# Fitting a minibinder to ribonuclease 3

This site asks a binder to cover hydrophobic helix surfaces while accommodating the charged side chains around them, which are costly to bury without a partner. The target is the RNase III domain of ribonuclease 3 from Oleidesulfovibrio alaskensis, and the binder is a 63-residue design with two helices. All structures and outcomes here are computed predictions, with no binding measurements behind them.

Target sequence: FEKLQDVLCYRFADVRLLETALTHSSYANERGTEIEHNERLEYLGDAVLELTVSEQLFTRFPEAREGQLTRMRARLVSKPSLAELARELKLDTYLLLGKGEESQGGRTRSSVLSDAFEAILGAIFLDGG

Starting binder: QSREGILPAVLFEARALIVLKFIFDQARRRDGDDDEETAAITKRIDEAMDEAFDALEEFRDDL

Predicted structure:
Amino acid sequence: FEKLQDVLCYRFADVRLLETALTHSSYANERGTEIEHNERLEYLGDAVLELTVSEQLFTRFPEAREGQLTRMRARLVSKPSLAELARELKLDTYLLLGKGEESQGGRTRSSVLSDAFEAILGAIFLDGG
Amino acid sequence: QSREGILPAVLFEARALIVLKFIFDQARRRDGDDDEETAAITKRIDEAMDEAFDALEEFRDDL
């Protein structure tokens, strides 16, 4: 995970958070129920991303109406947009996928990549503090 | 210059910078870094964000 942390510009104090963020439920399901997967981190990361983007829009566009802010946020945090950023980080190469999910193209699927990206942000939020 | 080509690029840059700022701030919060190199990096991120959001403002009414 050293390369990924270099690309993220973030060094985990607890690298298991990063490993969990990269663990798709299909991988955990094939190995039993003792392995954590990224769904709870994705839930947290979704909120972190929305708050962070909302704060920047609120601060930088004080004259914008709520509807404009909401539409701008939707464009900035859309699933396809997050997947695009995840691909730029080569996040697909770090995913832990179950054999079934892998064979069905999960490693390149936009929803899988965007969920993992949000999970990484959730992990960074917990690790940082 | 084409507004159709500019807006997608501006949105991508703004998103990337917002995420980068969040990540960098989390690292600084945990580590407490306050040196000149960290301050210089923060300033460069903020300047790039200012430019990206200035560009995005041109499209505010189109969104």

Each variant changes the current lead, the best binder so far, and is compared with it.

## Variant 1

Q: Assume we change leucine 11 to phenylalanine, arginine 30 to histidine and aspartate 46 to tryptophan. Is binding predicted to drop?

A: Yes, sharply, so the starting design stays. Originally, Leu11 touches target Arg75 and Leu76, Asp46 grazes target Arg60, and Arg30 makes polar bonds with target Tyr10, Arg11 and Asp127. Shorter, mostly neutral histidine probably cannot keep those bonds, but the variant has no reliable pose to inspect.

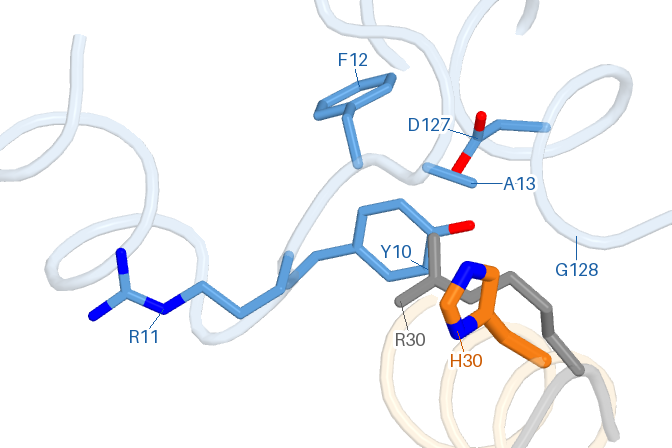
Arginine 30 to histidine, old side chain gray and new orange, with target residues including Tyr10 and Asp127 in blue. The close-ups each come from a single predicted structure, whose polar contacts are dashed; the description keeps to bonds found in a majority of the models.

## Variant 2

Q: Would phenylalanine 12 to arginine, with aspartate 35 to asparagine, count as affinity maturation?

A: Yes, predicted affinity rises, and both changes are kept. Phe12 lies against target Glu84 and Glu88, whereas Arg12 forms a salt bridge with Glu84. A positive charge plausibly suits this acidic patch, though the loop change at 35, which has no steady target contact, may also contribute.

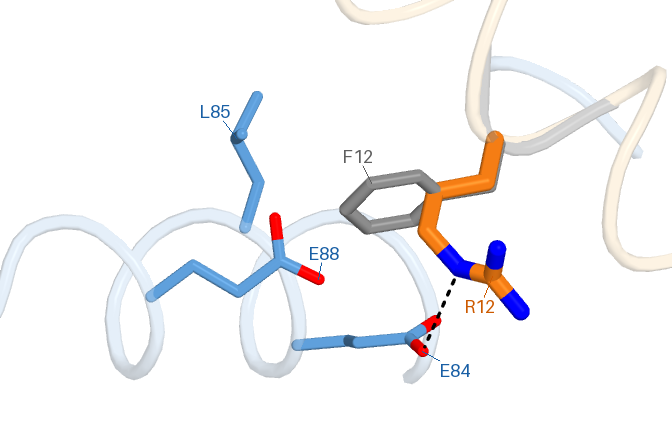
Phenylalanine 12 to arginine, beside target Glu84, Leu85 and Glu88.

## Variant 3

Q: Do valine 19 to isoleucine and glutamine 26 to alanine cost any binding?

A: No, predicted binding holds, and the current lead stays. Ile19 keeps target Phe117 and adds Leu49, while Ala26 loses a hydrogen bond to the target's Phe125 backbone. These effects may cancel, or both may be small.

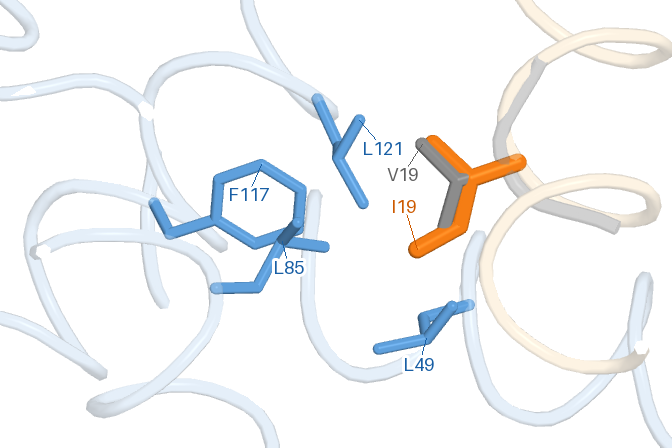
Valine 19 to isoleucine, near target Leu49 and Phe117.

## Variant 4

Q: Can a variant changing leucine 7 to phenylalanine and leucine 63 to histidine out-bind the current lead?

A: No, it is predicted to fall short. Either residue at 7 only brushes target Arg75. His63 gives up leucine's packing against target Met72 and Arg75 and its backbone hydrogen bond to Arg71, suggesting that the binder's tail loses its anchor.

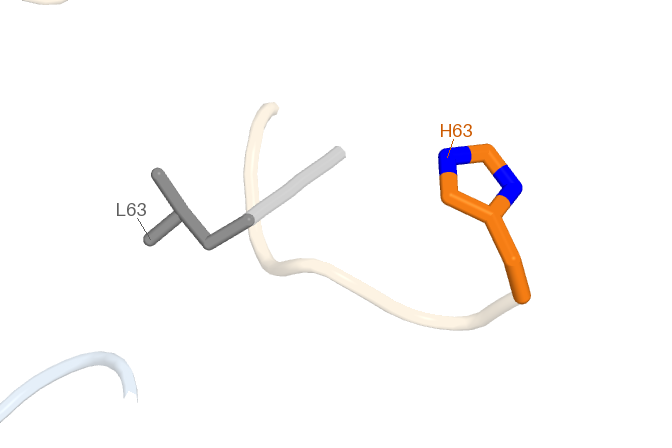
Leucine 63 to histidine, with the old binder overlaid on the new pose and no target residue close enough to draw.

## Variant 5

Q: Are leucine 11 to isoleucine and aspartate 61 to asparagine together positive, negative or null for affinity?

A: Negative, by prediction. Ile11 still meets target Arg75 and Leu76, and Asn61 still bonds to target Gln68. However, binder Arg15 trades its bonds to the target backbone at Arg75 and Leu76 for one at Ser81, a possible indirect cause.

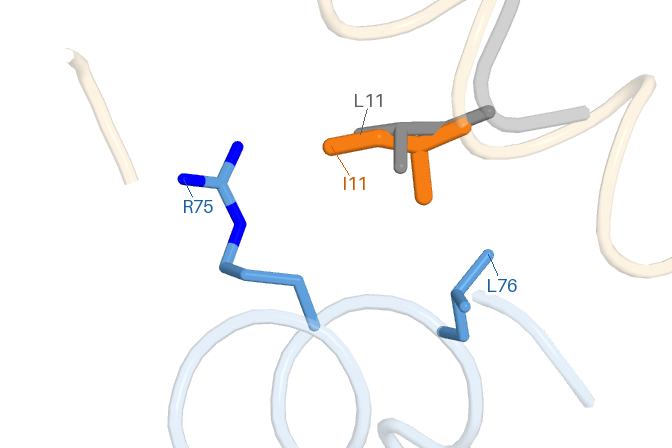
Leucine 11 to isoleucine, against target Arg75 and Leu76.

## Variant 6

Q: Would the design bind better or worse after changing isoleucine 6 to arginine?

A: Better, in the prediction, and Arg6 is carried forward. Neither residue steadily touches the target, so the contacts do not explain the gain.

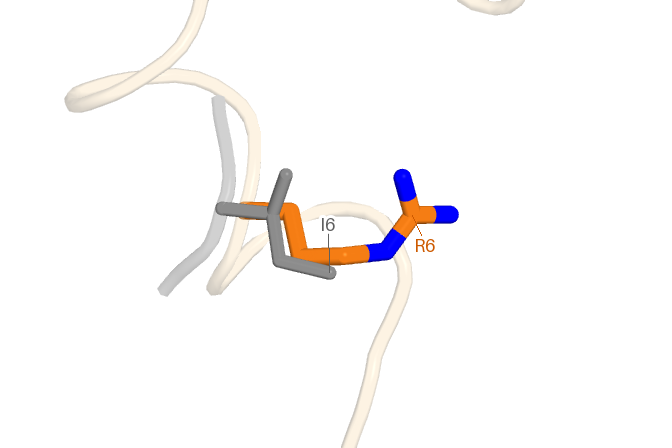
Isoleucine 6 to arginine, with no target residue near enough to show.

## Variant 7

Q: Suppose we change glutamine 26 to tyrosine, leucine 56 to methionine and glutamate 57 to leucine. Is binding predicted to drop?

A: Yes, steeply. Tyr26 spreads beyond target Ile124 onto Phe125 and Gly128, and positions 56 and 57 stay against target Phe61. Yet binder Arg15 again loses its bonds to the target backbone, hinting that the new packing shifts the fit.

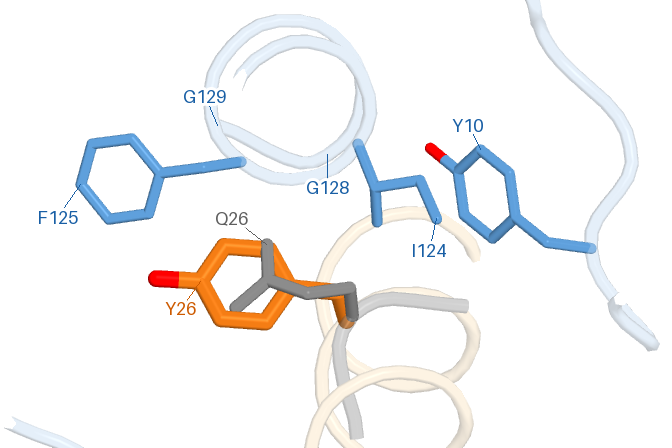
Glutamine 26 to tyrosine, near target Ile124, Phe125 and Gly128.

## Variant 8

Q: Would leucine 11 to phenylalanine alone be an affinity-maturing change?

A: No, predicted affinity stays flat, and leucine remains. The ring retains target Arg75 and Leu76 and also reaches Met72. This tolerance suggests that variant 1 suffers mainly from its other changes.

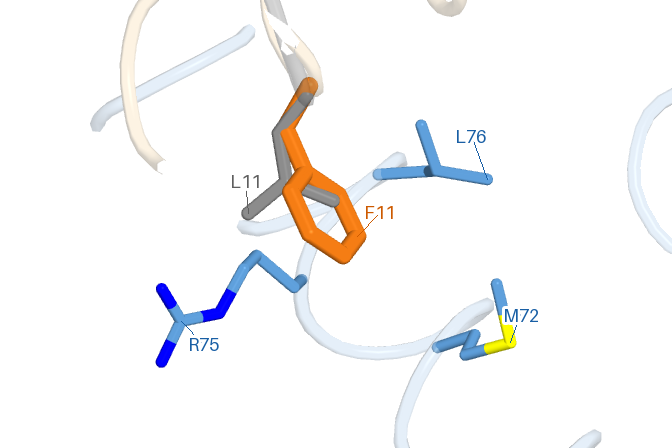
Leucine 11 to phenylalanine, beside target Met72, Arg75 and Leu76.

## Variant 9

Q: Does arginine 15 to asparagine cost us anything?

A: Yes, predicted binding weakens. Arg15 hydrogen-bonds to target Ser81 and the backbone of Arg75 and Leu76. Of these bonds, Asn15 keeps only the last, probably because it is too short to span the site.

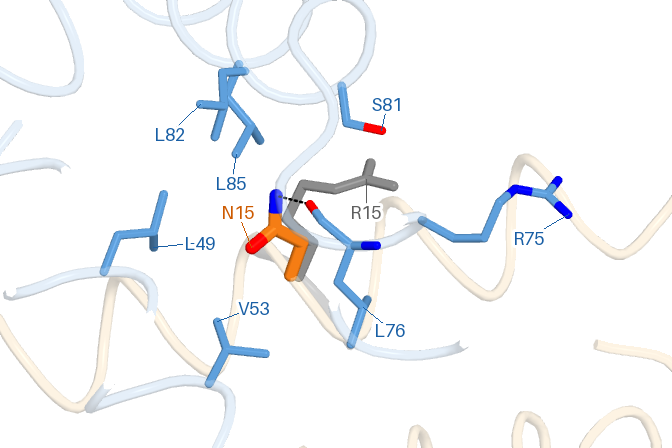
Arginine 15 to asparagine, among target Arg75, Leu76 and Ser81.

## Variant 10

Q: Can changing phenylalanine 22 to leucine and phenylalanine 24 to leucine beat the current lead?

A: No, modelled binding falls short. Leu22 holds target Val48 and Leu121 but loses Ile124 and Phe125, while Leu24 scarcely reaches target Cys9. The smaller side chains likely leave hydrophobic surface poorly covered.

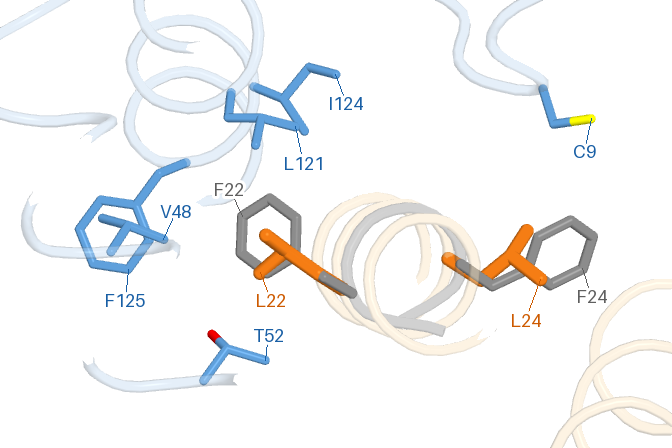
Phenylalanines 22 and 24 to leucine, with target Cys9, Val48, Leu121, Ile124 and Phe125.

## Variant 11

Q: How do methionine 49 to glutamine and leucine 56 to serine rate for affinity: positive, negative or null?

A: Strongly negative, as computed. Met49 rests on target Gln56 and Arg60, and binder Leu56 on target Phe61. The polar replacements largely abandon this packing, probably loosening the binder's second helix.

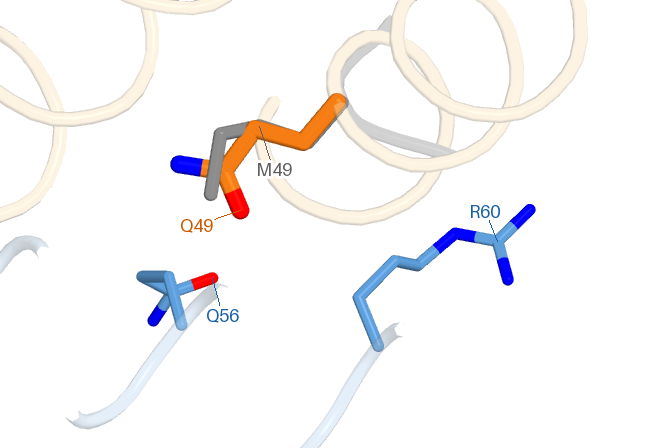
Methionine 49 to glutamine, beside target Gln56 and Arg60.

## Variant 12

Q: Is binding better or worse after isoleucine 23 to phenylalanine, arginine 29 to glutamine and leucine 63 to isoleucine?

A: Neither; it is expected to be similar, so none is kept. Phe23 exchanges target Tyr10 for Leu8 and Leu121, Gln29 meets target Gly129, and Ile63 shifts packing from target Arg75 to Arg71. These look like roughly even trades.

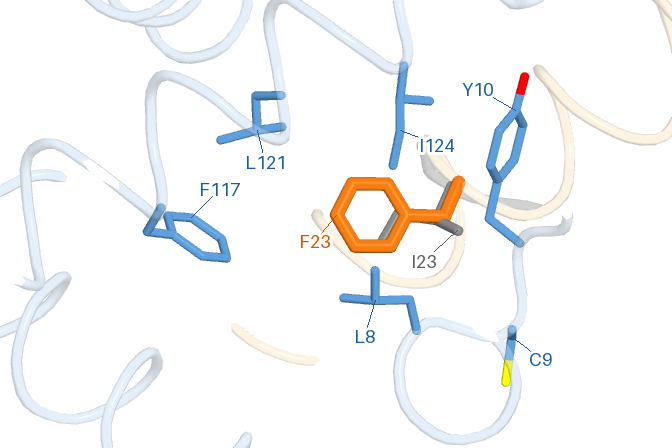
Isoleucine 23 to phenylalanine, among target Leu8, Tyr10, Leu121 and Ile124.

## Variant 13

Q: Assume alanine 27 to lysine, glutamate 57 to alanine and leucine 63 to isoleucine are introduced. Does predicted binding drop?

A: No, it is predicted to rise, and all three are kept. Lys27 still touches target Tyr10, Ala57 still touches target Phe61, and Ile63 repacks as in variant 12. Such similar contacts do not reveal which change helps.

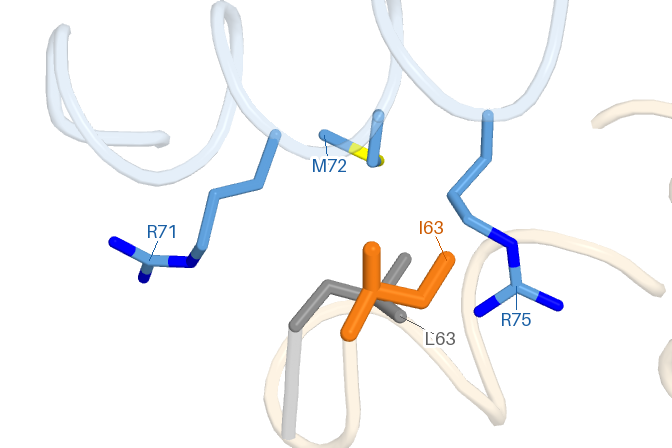
Leucine 63 to isoleucine, near target Arg71, Met72 and Arg75.

## Variant 14

Q: Would arginine 30 to valine plus phenylalanine 53 to asparagine mature affinity?

A: No, predicted affinity erodes badly. Val30 retains target Gly128 but loses the Asp127 salt bridge and the hydrogen bonds to Tyr10 and Arg11. Asn53 forfeits the ring's packing across target Gln56, Leu57, Arg60 and Phe61. Either loss could dominate.

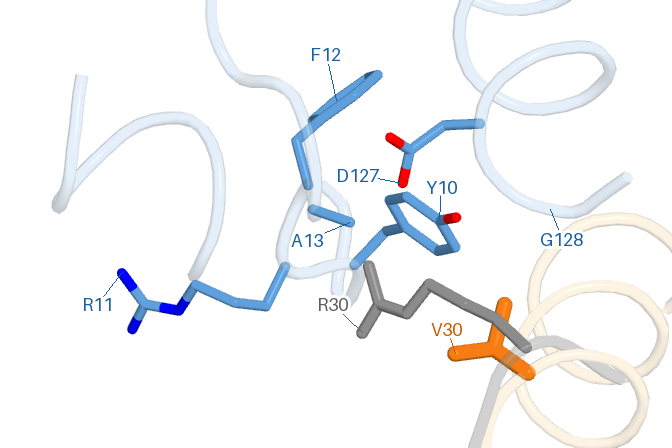
Arginine 30 to valine, with target Tyr10, Arg11, Asp127 and Gly128.

## Variant 15

Q: Does valine 19 to isoleucine cost anything on its own?

A: No, predicted binding holds level, and valine stays. The larger side chain again reaches target Leu49 as well as Phe117, so there seems to be room for it but no reward.

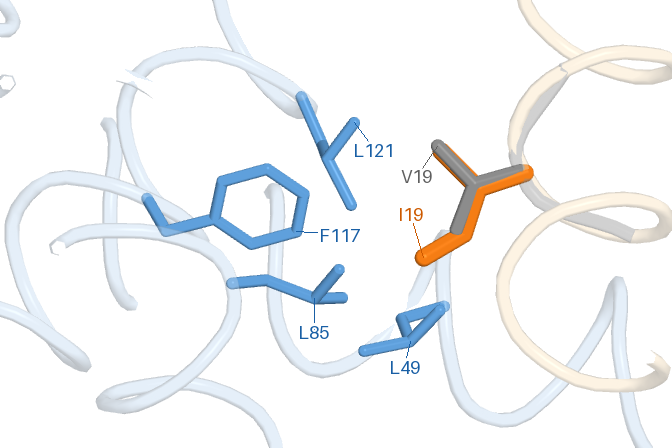
Valine 19 to isoleucine, beside target Leu49 and Phe117.

## Variant 16

Q: Can a binder with proline 8 to glutamate and arginine 60 to methionine out-bind the current lead?

A: Yes, it is predicted to, and both changes are kept. Pro8 has no steady contact, whereas Glu8 forms a salt bridge with target Arg75. Met60 retains target Gln68 and Met72, adding Phe61 and a backbone hydrogen bond to Gln68. Charge pairing and nonpolar packing may both contribute.

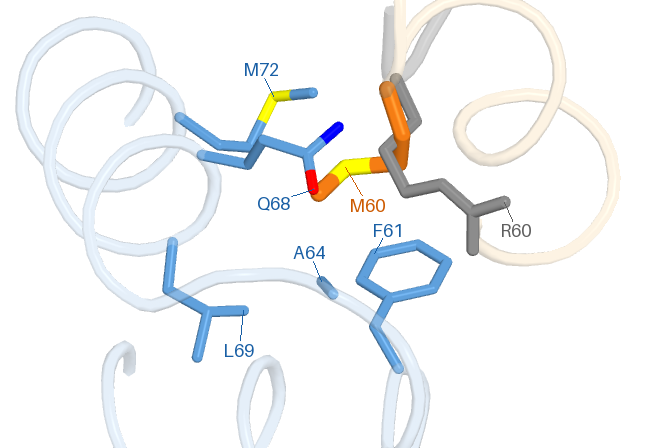
Binder arginine 60 to methionine, among target Phe61, Gln68 and Met72.

## What this target wants

Variant 16 is the overall best, predicted to bind far better than the start. It carries Arg6, Glu8, Arg12, Lys27, Asn35, Ala57, Met60 and Ile63.

Final binder: QSREGRLEAVLREARALIVLKFIFDQKRRRDGDDNEETAAITKRIDEAMDEAFDALAEFMDDI

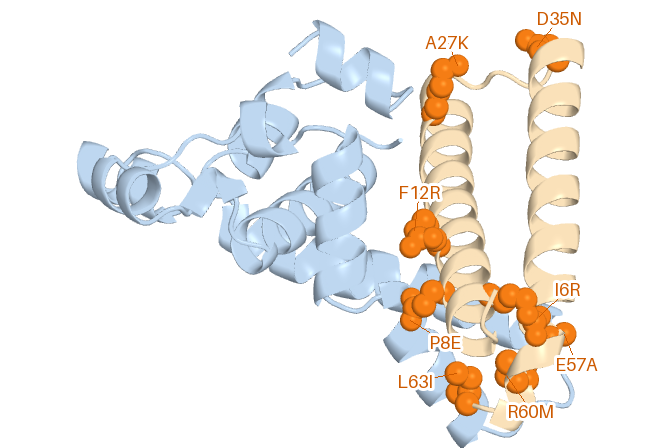
The final complex, target pale blue and binder pale orange, with side chains that differ from the start as orange spheres.

The predictions favor substantial hydrophobic side chains on the binder: Phe22 on the first helix, Met49, Phe53, Leu56 and Met60 on the second, and leucine or isoleucine at 63. Around these, they favor complementary charges, with Glu8, Arg12 and Arg30 facing target Arg75, Glu84 and Asp127, respectively. Most of these preferences are inferred from combined changes.

The clearest single case is binder Arg15, whose long side chain donates hydrogen bonds to the target backbone. Extra bulk at 11 or 19 brings no predicted gain by itself. The predictions argue against shortening or displacing Arg15, removing the charge at 30, and making the hydrophobic anchors smaller or polar.